Client: The target is a bacterial mRNA interferase with this sequence: MMRPRRGEVWLVDFGEPVGREQSRPRPAVVASADALNESPAGVIMVVPCTTARRGLPSHIEIEPGESGLDGVSYAKCEDLKSISEQRLITRLGRVGPEVSFSIGRVLRFLLEL

The starting design is a 76-residue minibinder: RRYTRRERRRRKRLLQLWARYEDEYDDLSVRYFRAMNEAARSGASPATLREARDLQRRMRAAHARQERAGREYLAV

A model of the two together, with the target as the first chain:
């Protein structure tokens, strides 16, 4: 029913953890183009978020508010991954244009595009 | 980098313009993919192919405008 769109922030079930910690849902920014998101492929690409501030140039700060996040979080662009759309739990909000622009620039840099 | 009040207003306007062209591109790309899927299903009728080409032209125009807005934003 609700289709994910590029720039939206979703709570995502990333599945079983590797190692010692229990998996728990985490926020992520939908990074894939809507042409993919609307397609029958059944997958999307997301950038997971963390509350941990590491100061890496690949981490983009996201303010609470329209994002639906409770506090400041960081989109970890180097952690871009493809997931089944079935792993999407609920839409939290969306990022603003500055964050969207920044994520795009970092991804283009990391992928040499 | 620190920006003046005037520069911050221009940067905000450029990001809003960039975002509008991004939205336009995204809408066109969804429609383009649908047209291409229909062409594959229906044997690529002339009407369907014309629609896909028109969408592709409009996508390229939106992308070019978006790219210009982004370059201007970075140049402020």
């Amino acid at each position: 029913m609700m289709r994910p769109r590029r720039g939206e922030v979703w709570l995502v079930d990333f599945g079983e953890p590797v190692g010692r910690e229990q998996s728990r849902p985490r926020p992520a920014v939908v990074a894939s183009a809507d042409a993919l998101n609307e397609s029958p492929a059944g997958v999307i690409m997301v950038v997971p978020c963390t509350t941990a501030r590491r100061g890496l140039p690949s981490h983009i700060e996201i303010e609470p508010g329209e994002s639906g996040l409770d506090g400041v979080s960081y989109a970890k662009c180097e952690d871009l991954k493809s997931i089944s759309e079935q792993r999407l739990i609920t839409r939290l909000g969306r990022v603003g244009p500055e964050v969207s622009f920044s994520i795009g620039r970092v991804l283009r840099f990391l992928l040499e595009l | 980098r620190r920006y003046t009040r005037r520069e911050r207003r221009r940067r905000k306007r450029l990001l809003q313009l960039w975002a509008r062209y991004e939205d336009e591109y995204d809408d066109l790309s969804v429609r383009y993919f649908r047209a291409m899927n229909e062409a594959a299903r229906s044997g690529a009728s002339p009407a369907t192919l014309r629609e896909a080409r028109d969408l592709q032209r409009r996508m390229r125009a939106a992308h070019a405008r978006q790219e210009r807005a982004g370059r201007e934003y970075l140049a402020v």

How does it sit on the target?

Consultant: Mostly along its first helix. Binder L15 rests against target P97, E98 and F101, and binder W18 against target S100 and F101. Binder E22 and D26 both form salt bridges with target R6. E22 also hydrogen-bonds to target S100, while D26 lies against the similarly charged target D34. Further along, binder V30 meets target D34 and E38, and binder F33 covers target A35. From the second helix, Y73 and L74 reach target F101, with L74 also touching target R105.

Every structure here is predicted, and every binding outcome is computed from those structures rather than measured.

Client: What does E22Q/N37G/R71D do to the binder?

Consultant: It ranks higher and becomes the current lead. Glutamine at 22 gives up the salt bridge with target R6 but still lies against it and hydrogen-bonds to it, and binder A19 gains contact with target P97. Positions 37 and 71 have no lasting contact before or after. A charge at 22 seems dispensable, though no single substitution can take the credit.

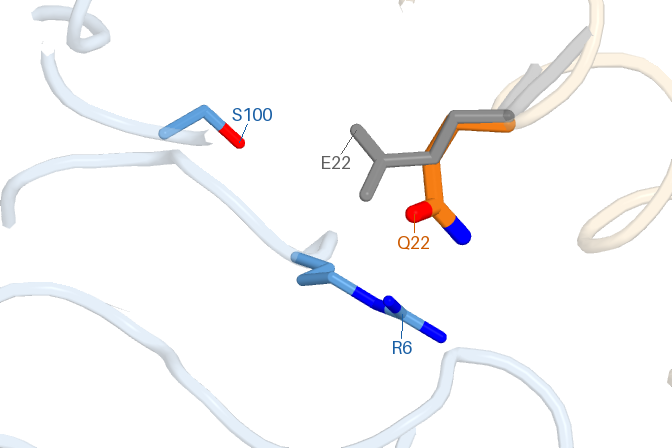
E22Q beside target R6 and S100, with the old side chain gray, the new one orange and target residues blue. These views use one predicted model apiece and draw its polar contacts as dashes; the text follows the consensus of the predictions, so the two can differ.

Client: What about adding S42N/Y73V?

Consultant: Computed binding goes up, so both substitutions carry forward. Valine at 73 keeps the contact with target F101 that tyrosine made, suggesting that a small hydrophobic group suffices there. Position 42 stays off the interface. Elsewhere, binder R11 gains a salt bridge with target E98, which may contribute, but the two substitutions cannot be separated.

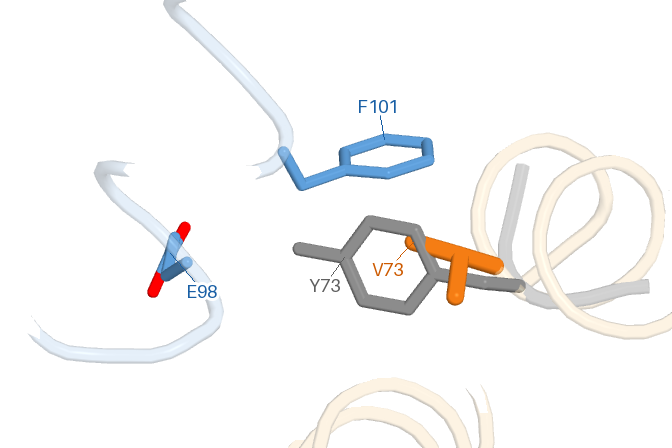
Y73V with target E98 and F101.

Client: How does L15Y/V30Q fare?

Consultant: It ranks far lower, and the current lead stands. The binder cannot be placed reliably, so the new contacts are unknown. Tyrosine may be too bulky for leucine's place among target P97, E98 and F101, or flexible, polar glutamine may poorly replace valine against target D34 and E38.

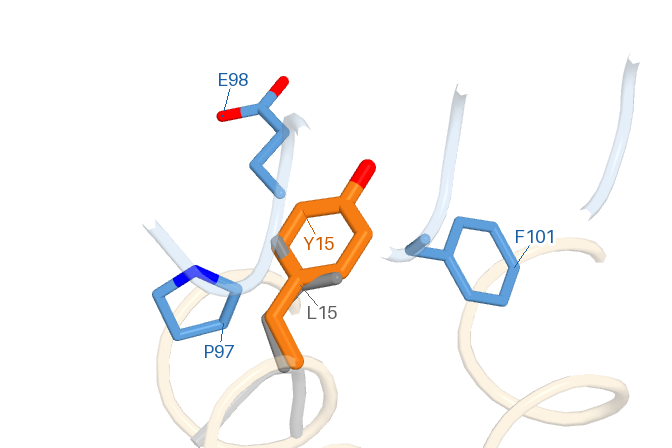
L15Y with target P97, E98 and F101.

Client: And D26E/L74F?

Consultant: This design is predicted to bind far more weakly and is dropped. No dependable arrangement of the complex emerges. Glutamate keeps the charge that pairs with target R6 but adds length beside target D34, while phenylalanine puts a rigid ring where leucine meets target F101 and R105. Either could spoil the fit despite preserving the general chemistry.

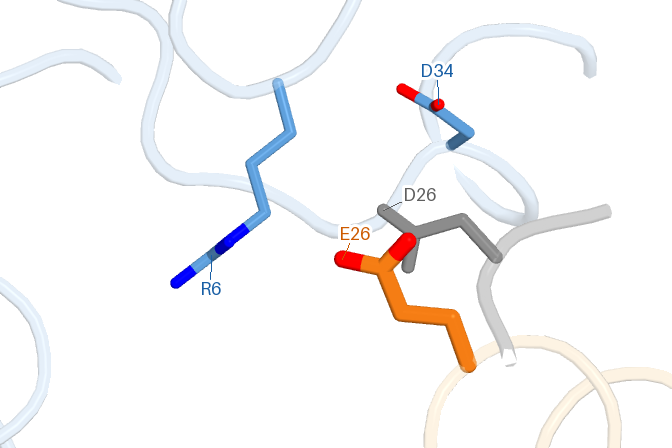
D26E with target R6 and D34.

Client: What happens with Y25W alone?

Consultant: It is predicted to bind more tightly and becomes the current lead. Tyrosine on the first helix only grazes target R6, whereas tryptophan settles against target A33. Binder D26 and S29 gain hydrogen bonds to the backbone of target D34 and A35, respectively, although a bond between binder Q22 and target S100 in the preceding lead is lost. The larger ring plausibly seats this stretch of helix better.

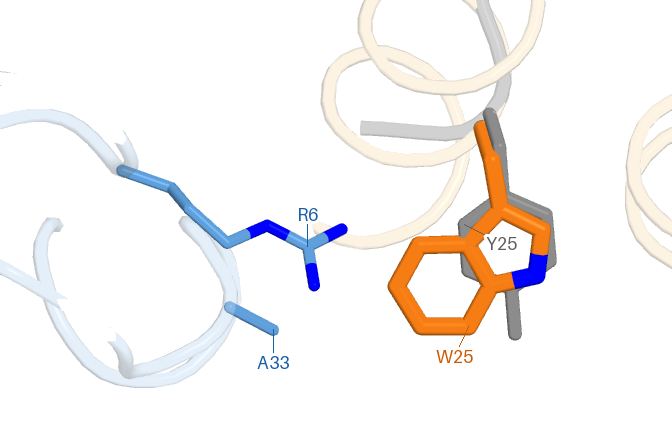
Y25W with target R6 and A33.

Client: Where does W18Y/Q22E land?

Consultant: Far lower in the ranking, so neither is kept. Tyrosine at 18 still touches target F101 and adds a hydrogen bond to target R108, but loses tryptophan's packing against target S100. Glutamate at 22 stays against target R6 and hydrogen-bonds to S100. The new bonds may not make up for the smaller ring, though the restored charge could also matter.

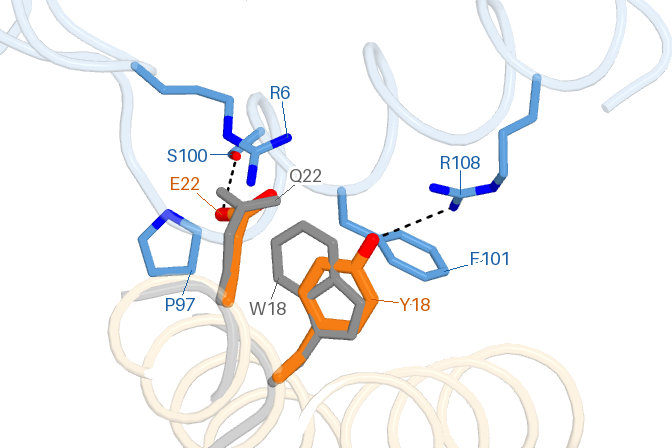
W18Y/Q22E with target R6, P97, S100, F101 and R108.

Client: What is the result of R11T/W18G?

Consultant: By the model, it is far less likely to bind, and it is set aside. Its position on the target is uncertain. Threonine cannot reproduce arginine's salt bridge with target E98, and glycine removes the ring that covers target S100 and F101. Glycine also tends to destabilize helices, so several causes are plausible.

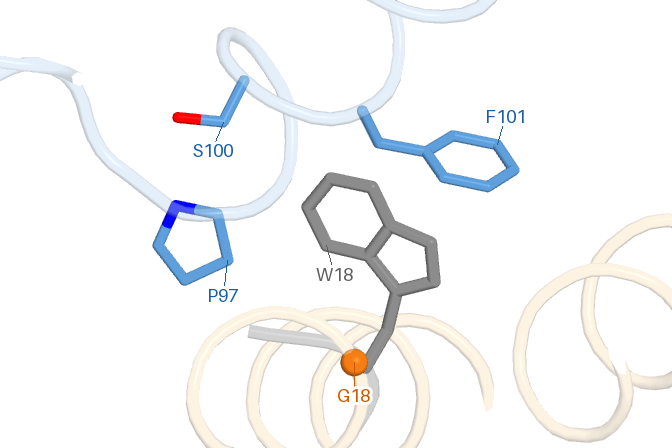
W18G, laid onto the earlier design's pose, with target P97, S100 and F101.

Client: And L17E/P46G/E67D?

Consultant: Computed binding is about the same, so the current lead stays. Positions 17 and 46 make no consistent contact in either form. On the second helix, the shorter aspartate at 67 loses glutamate's salt bridge with target R108, which suggests that this pairing contributes little.

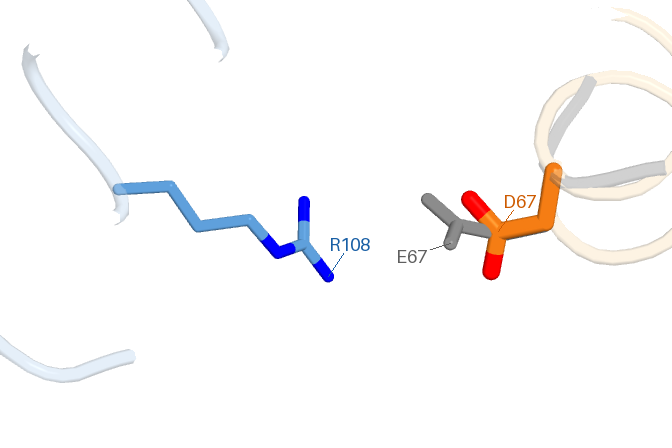
E67D with target R108.

Client: How about D26S/F33M/L74I?

Consultant: That design ranks lower and is not kept. Serine at 26 hydrogen-bonds to target D34 but loses the salt bridge with target R6, and binder W25 comes away from target A33. Methionine at 33 keeps target A35 but misses target S39, which phenylalanine also reaches in the current lead. Isoleucine at 74 retains leucine's partners. The losses may outweigh any relief from removing a negative charge beside D34.

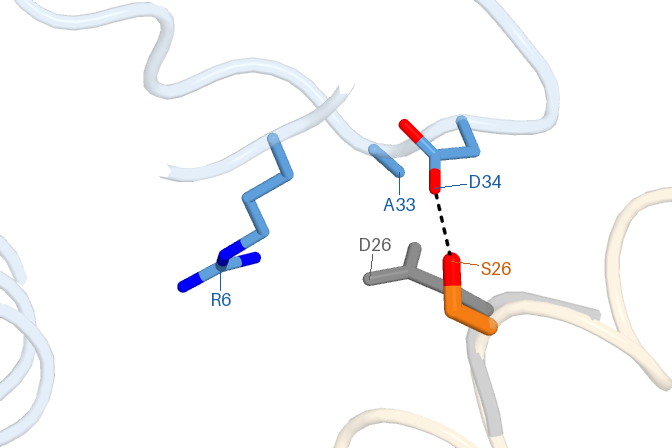
D26S with target R6, A33 and D34.

Client: What does D23N do?

Consultant: The ranking hardly moves, and the current lead is retained. Aspartate at this first-helix position only brushes target R94, and asparagine has no regular partner. The charge appears too peripheral to matter much.

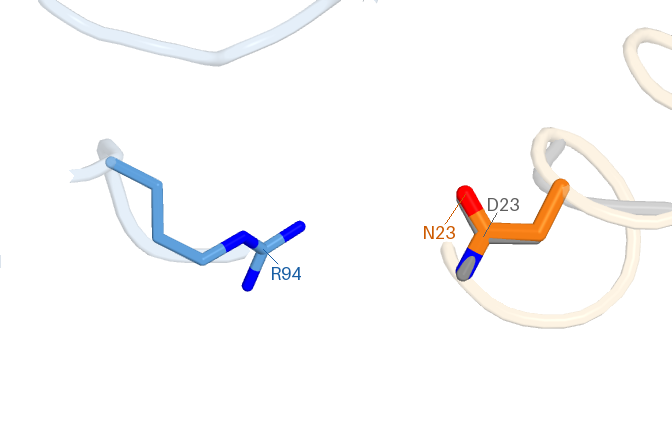
D23N with target R94.

Client: What about W18Y/W25Y/E38A?

Consultant: Computed binding goes down sharply, so these are discarded. Tyrosine at 18 keeps target F101 but not S100, and tyrosine at 25 leaves target A33 and merely skims target R6. The backbone hydrogen bonds made by binder D26 and S29 disappear, as does the contact of binder F33 with target S39. Binder position 38 is off the interface throughout. The two smaller rings are the likely cause, in unknown proportions.

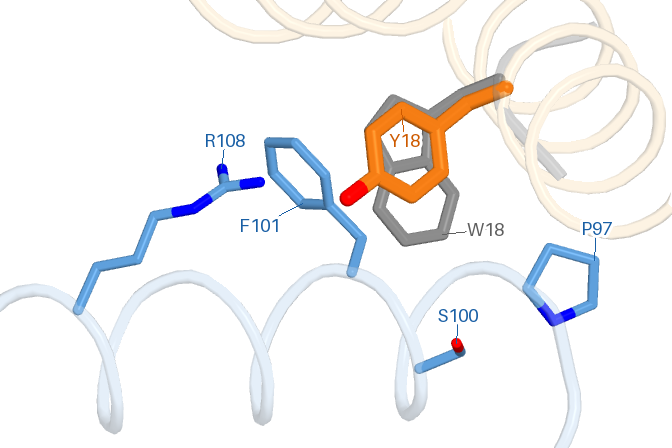
W18Y with target P97, S100, F101 and R108.

Client: And E67S on its own?

Consultant: It ranks about level with the current lead, which stays in place. Serine gives up the salt bridge with target R108 and finds no replacement. With only one substitution involved, this is more direct evidence that the bridge is dispensable, perhaps because water competes well for these charges.

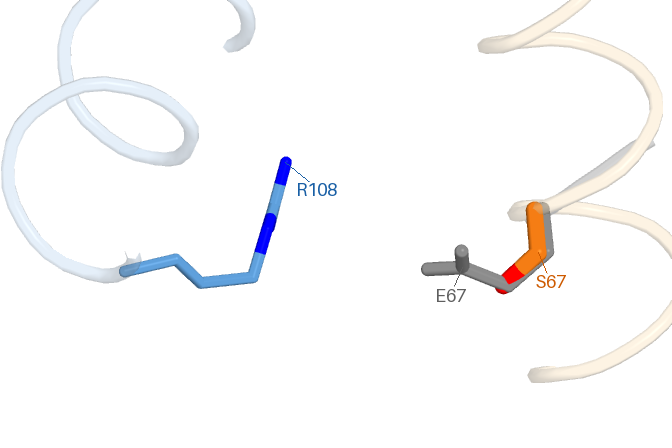
E67S with target R108.

Client: How does Q22N come out?

Consultant: It is predicted to bind far more weakly, so glutamine stays. Asparagine has the same amide on a chain one carbon shorter. It hydrogen-bonds to target R6 but no longer lies against it. Reach and packing may matter more here than a hydrogen bond, although so modest a contact change does not fully explain so large a drop.

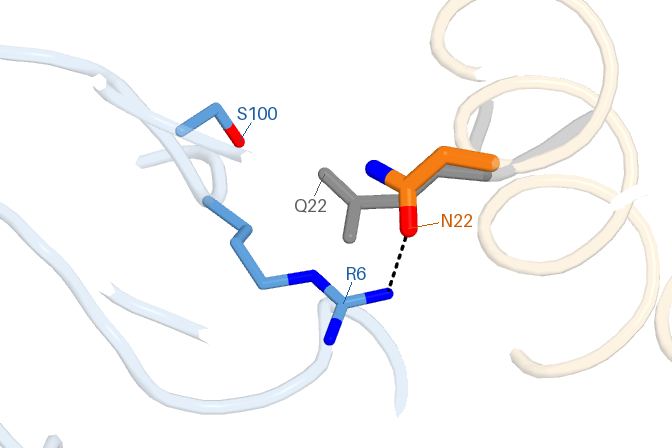
Q22N with target R6 and S100.

Client: What happens with D26T/F33Q/L74F?

Consultant: The design ranks far lower and is dropped, with no trustworthy placement to inspect. Threonine removes the charge facing target R6, glutamine replaces the ring over target A35 and S39, and phenylalanine adds bulk by target F101 and R105. Both designs containing L74F fare very poorly, but both also alter binder D26, so the cause remains open.

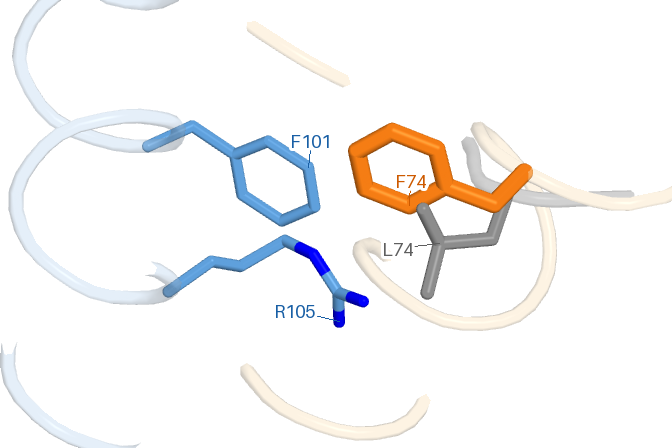
L74F, laid onto the earlier design's pose, with target F101 and R105.

Client: And E24R/S29A?

Consultant: Predicted binding is essentially unchanged, and neither carries forward. Position 24 stays clear of the target with either charge. Alanine at 29 loses serine's hydrogen bond to the backbone of target A35, and binder W25 loses its contact with target A33. So those two contacts alone probably do not explain the benefit of Y25W.

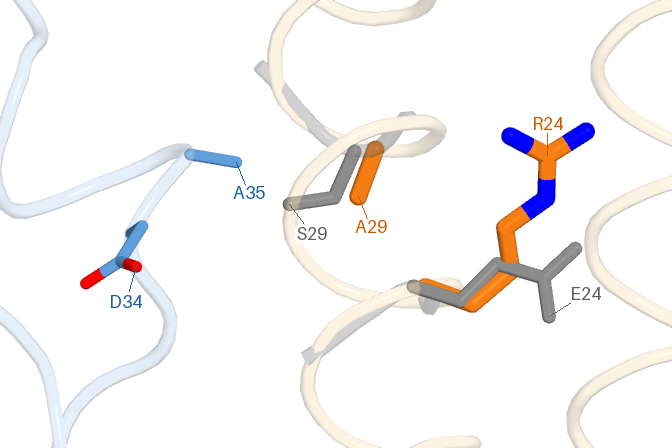
E24R/S29A with target D34 and A35.

Client: What is the effect of R11N?

Consultant: The model makes it less likely to bind, so arginine stays. Short, neutral asparagine loses the salt bridge with target E98. Binder L74 also parts from target F101 and R105, while binder Q22 gains a hydrogen bond to target S100. The long, positive side chain may help hold this end of both helices in place.

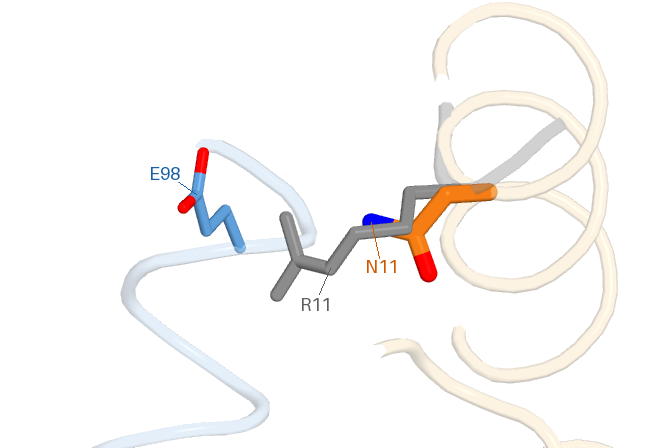
R11N with target E98.

Client: How about Y3F/R20A?

Consultant: It ranks about the same, leaving the current lead as it is. Neither position 3, in a loop, nor position 20, in the first helix, engages the target consistently before or after. That probably explains why losing a hydroxyl and a charge makes little difference.

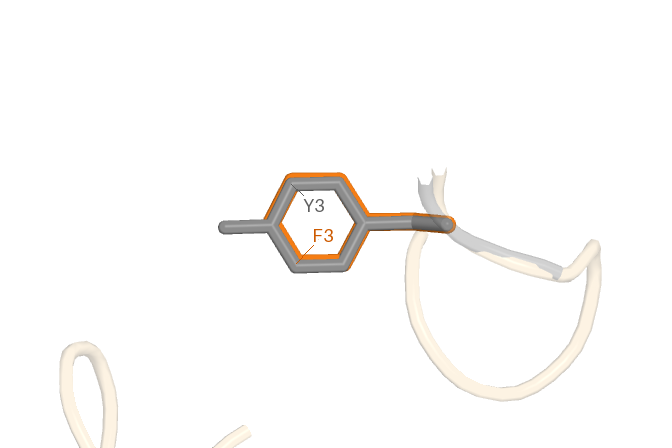
Y3F, with no target residue near enough to be drawn.

Client: And L15W?

Consultant: Computed binding goes down, and leucine is kept. Tryptophan touches the same target residues, P97, E98 and F101, but its neighbours shift. Binder W18 gains target P97 as binder A19 loses it, binder V73 leaves target F101, and binder F33 leaves target S39. The extra bulk seems to disturb the wider fit, which would also agree with the design containing L15Y.

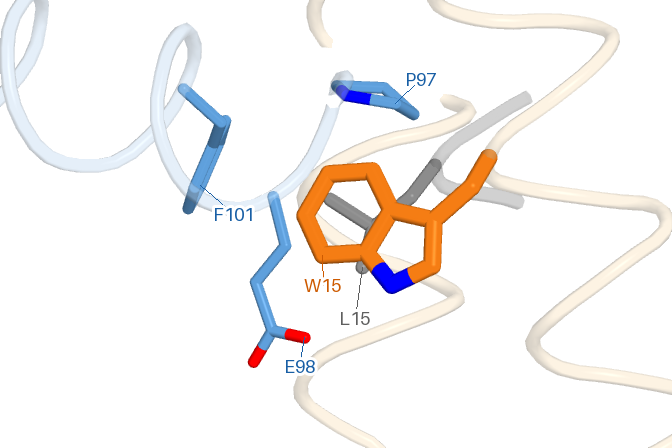
L15W with target P97, E98 and F101.

Client: Which design is best overall?

Consultant: The one carrying E22Q/Y25W/N37G/S42N/R71D/Y73V. It ranks far higher than the start, and its interface is predicted with confidence. Its sequence is: RRYTRRERRRRKRLLQLWARYQDEWDDLSVRYFRAMGEAARNGASPATLREARDLQRRMRAAHARQERAGDEVLAV

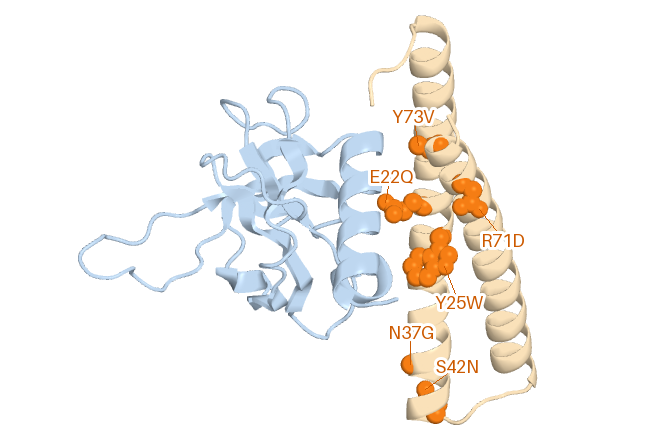
The whole final complex, with the target pale blue, the binder pale orange and side chains that differ from the start as orange spheres.

Client: So what does this target want from a binder?

Consultant: The predictions favor a helix spanning two patches, supported by a second helix. Around target P97, S100 and F101, they favor closely sized hydrophobic groups on the binder: leucine at 15, tryptophan at 18, and the aliphatic A19, V73 and L74. Beside these, arginine at 11 pairs with target E98.

Around target R6 and the stretch from A33 to S39, they favor glutamine at binder position 22 and tryptophan at 25, along with aspartate at 26, valine at 30 and phenylalanine at 33. Single substitutions support the choices at 11, 15, 22 and 25. The others rest on combined changes or, for A19, on contacts alone.

The predictions argue against a bulky ring at 15, smaller side chains at 18, 22 or 25, and loss of the charge at 11. Less certainly, they discourage replacing D26 or putting phenylalanine at 74. The binder's salt bridge from 67 and hydrogen bond from 29 appear optional, so preserving the fit at the two patches comes ahead of keeping every polar contact.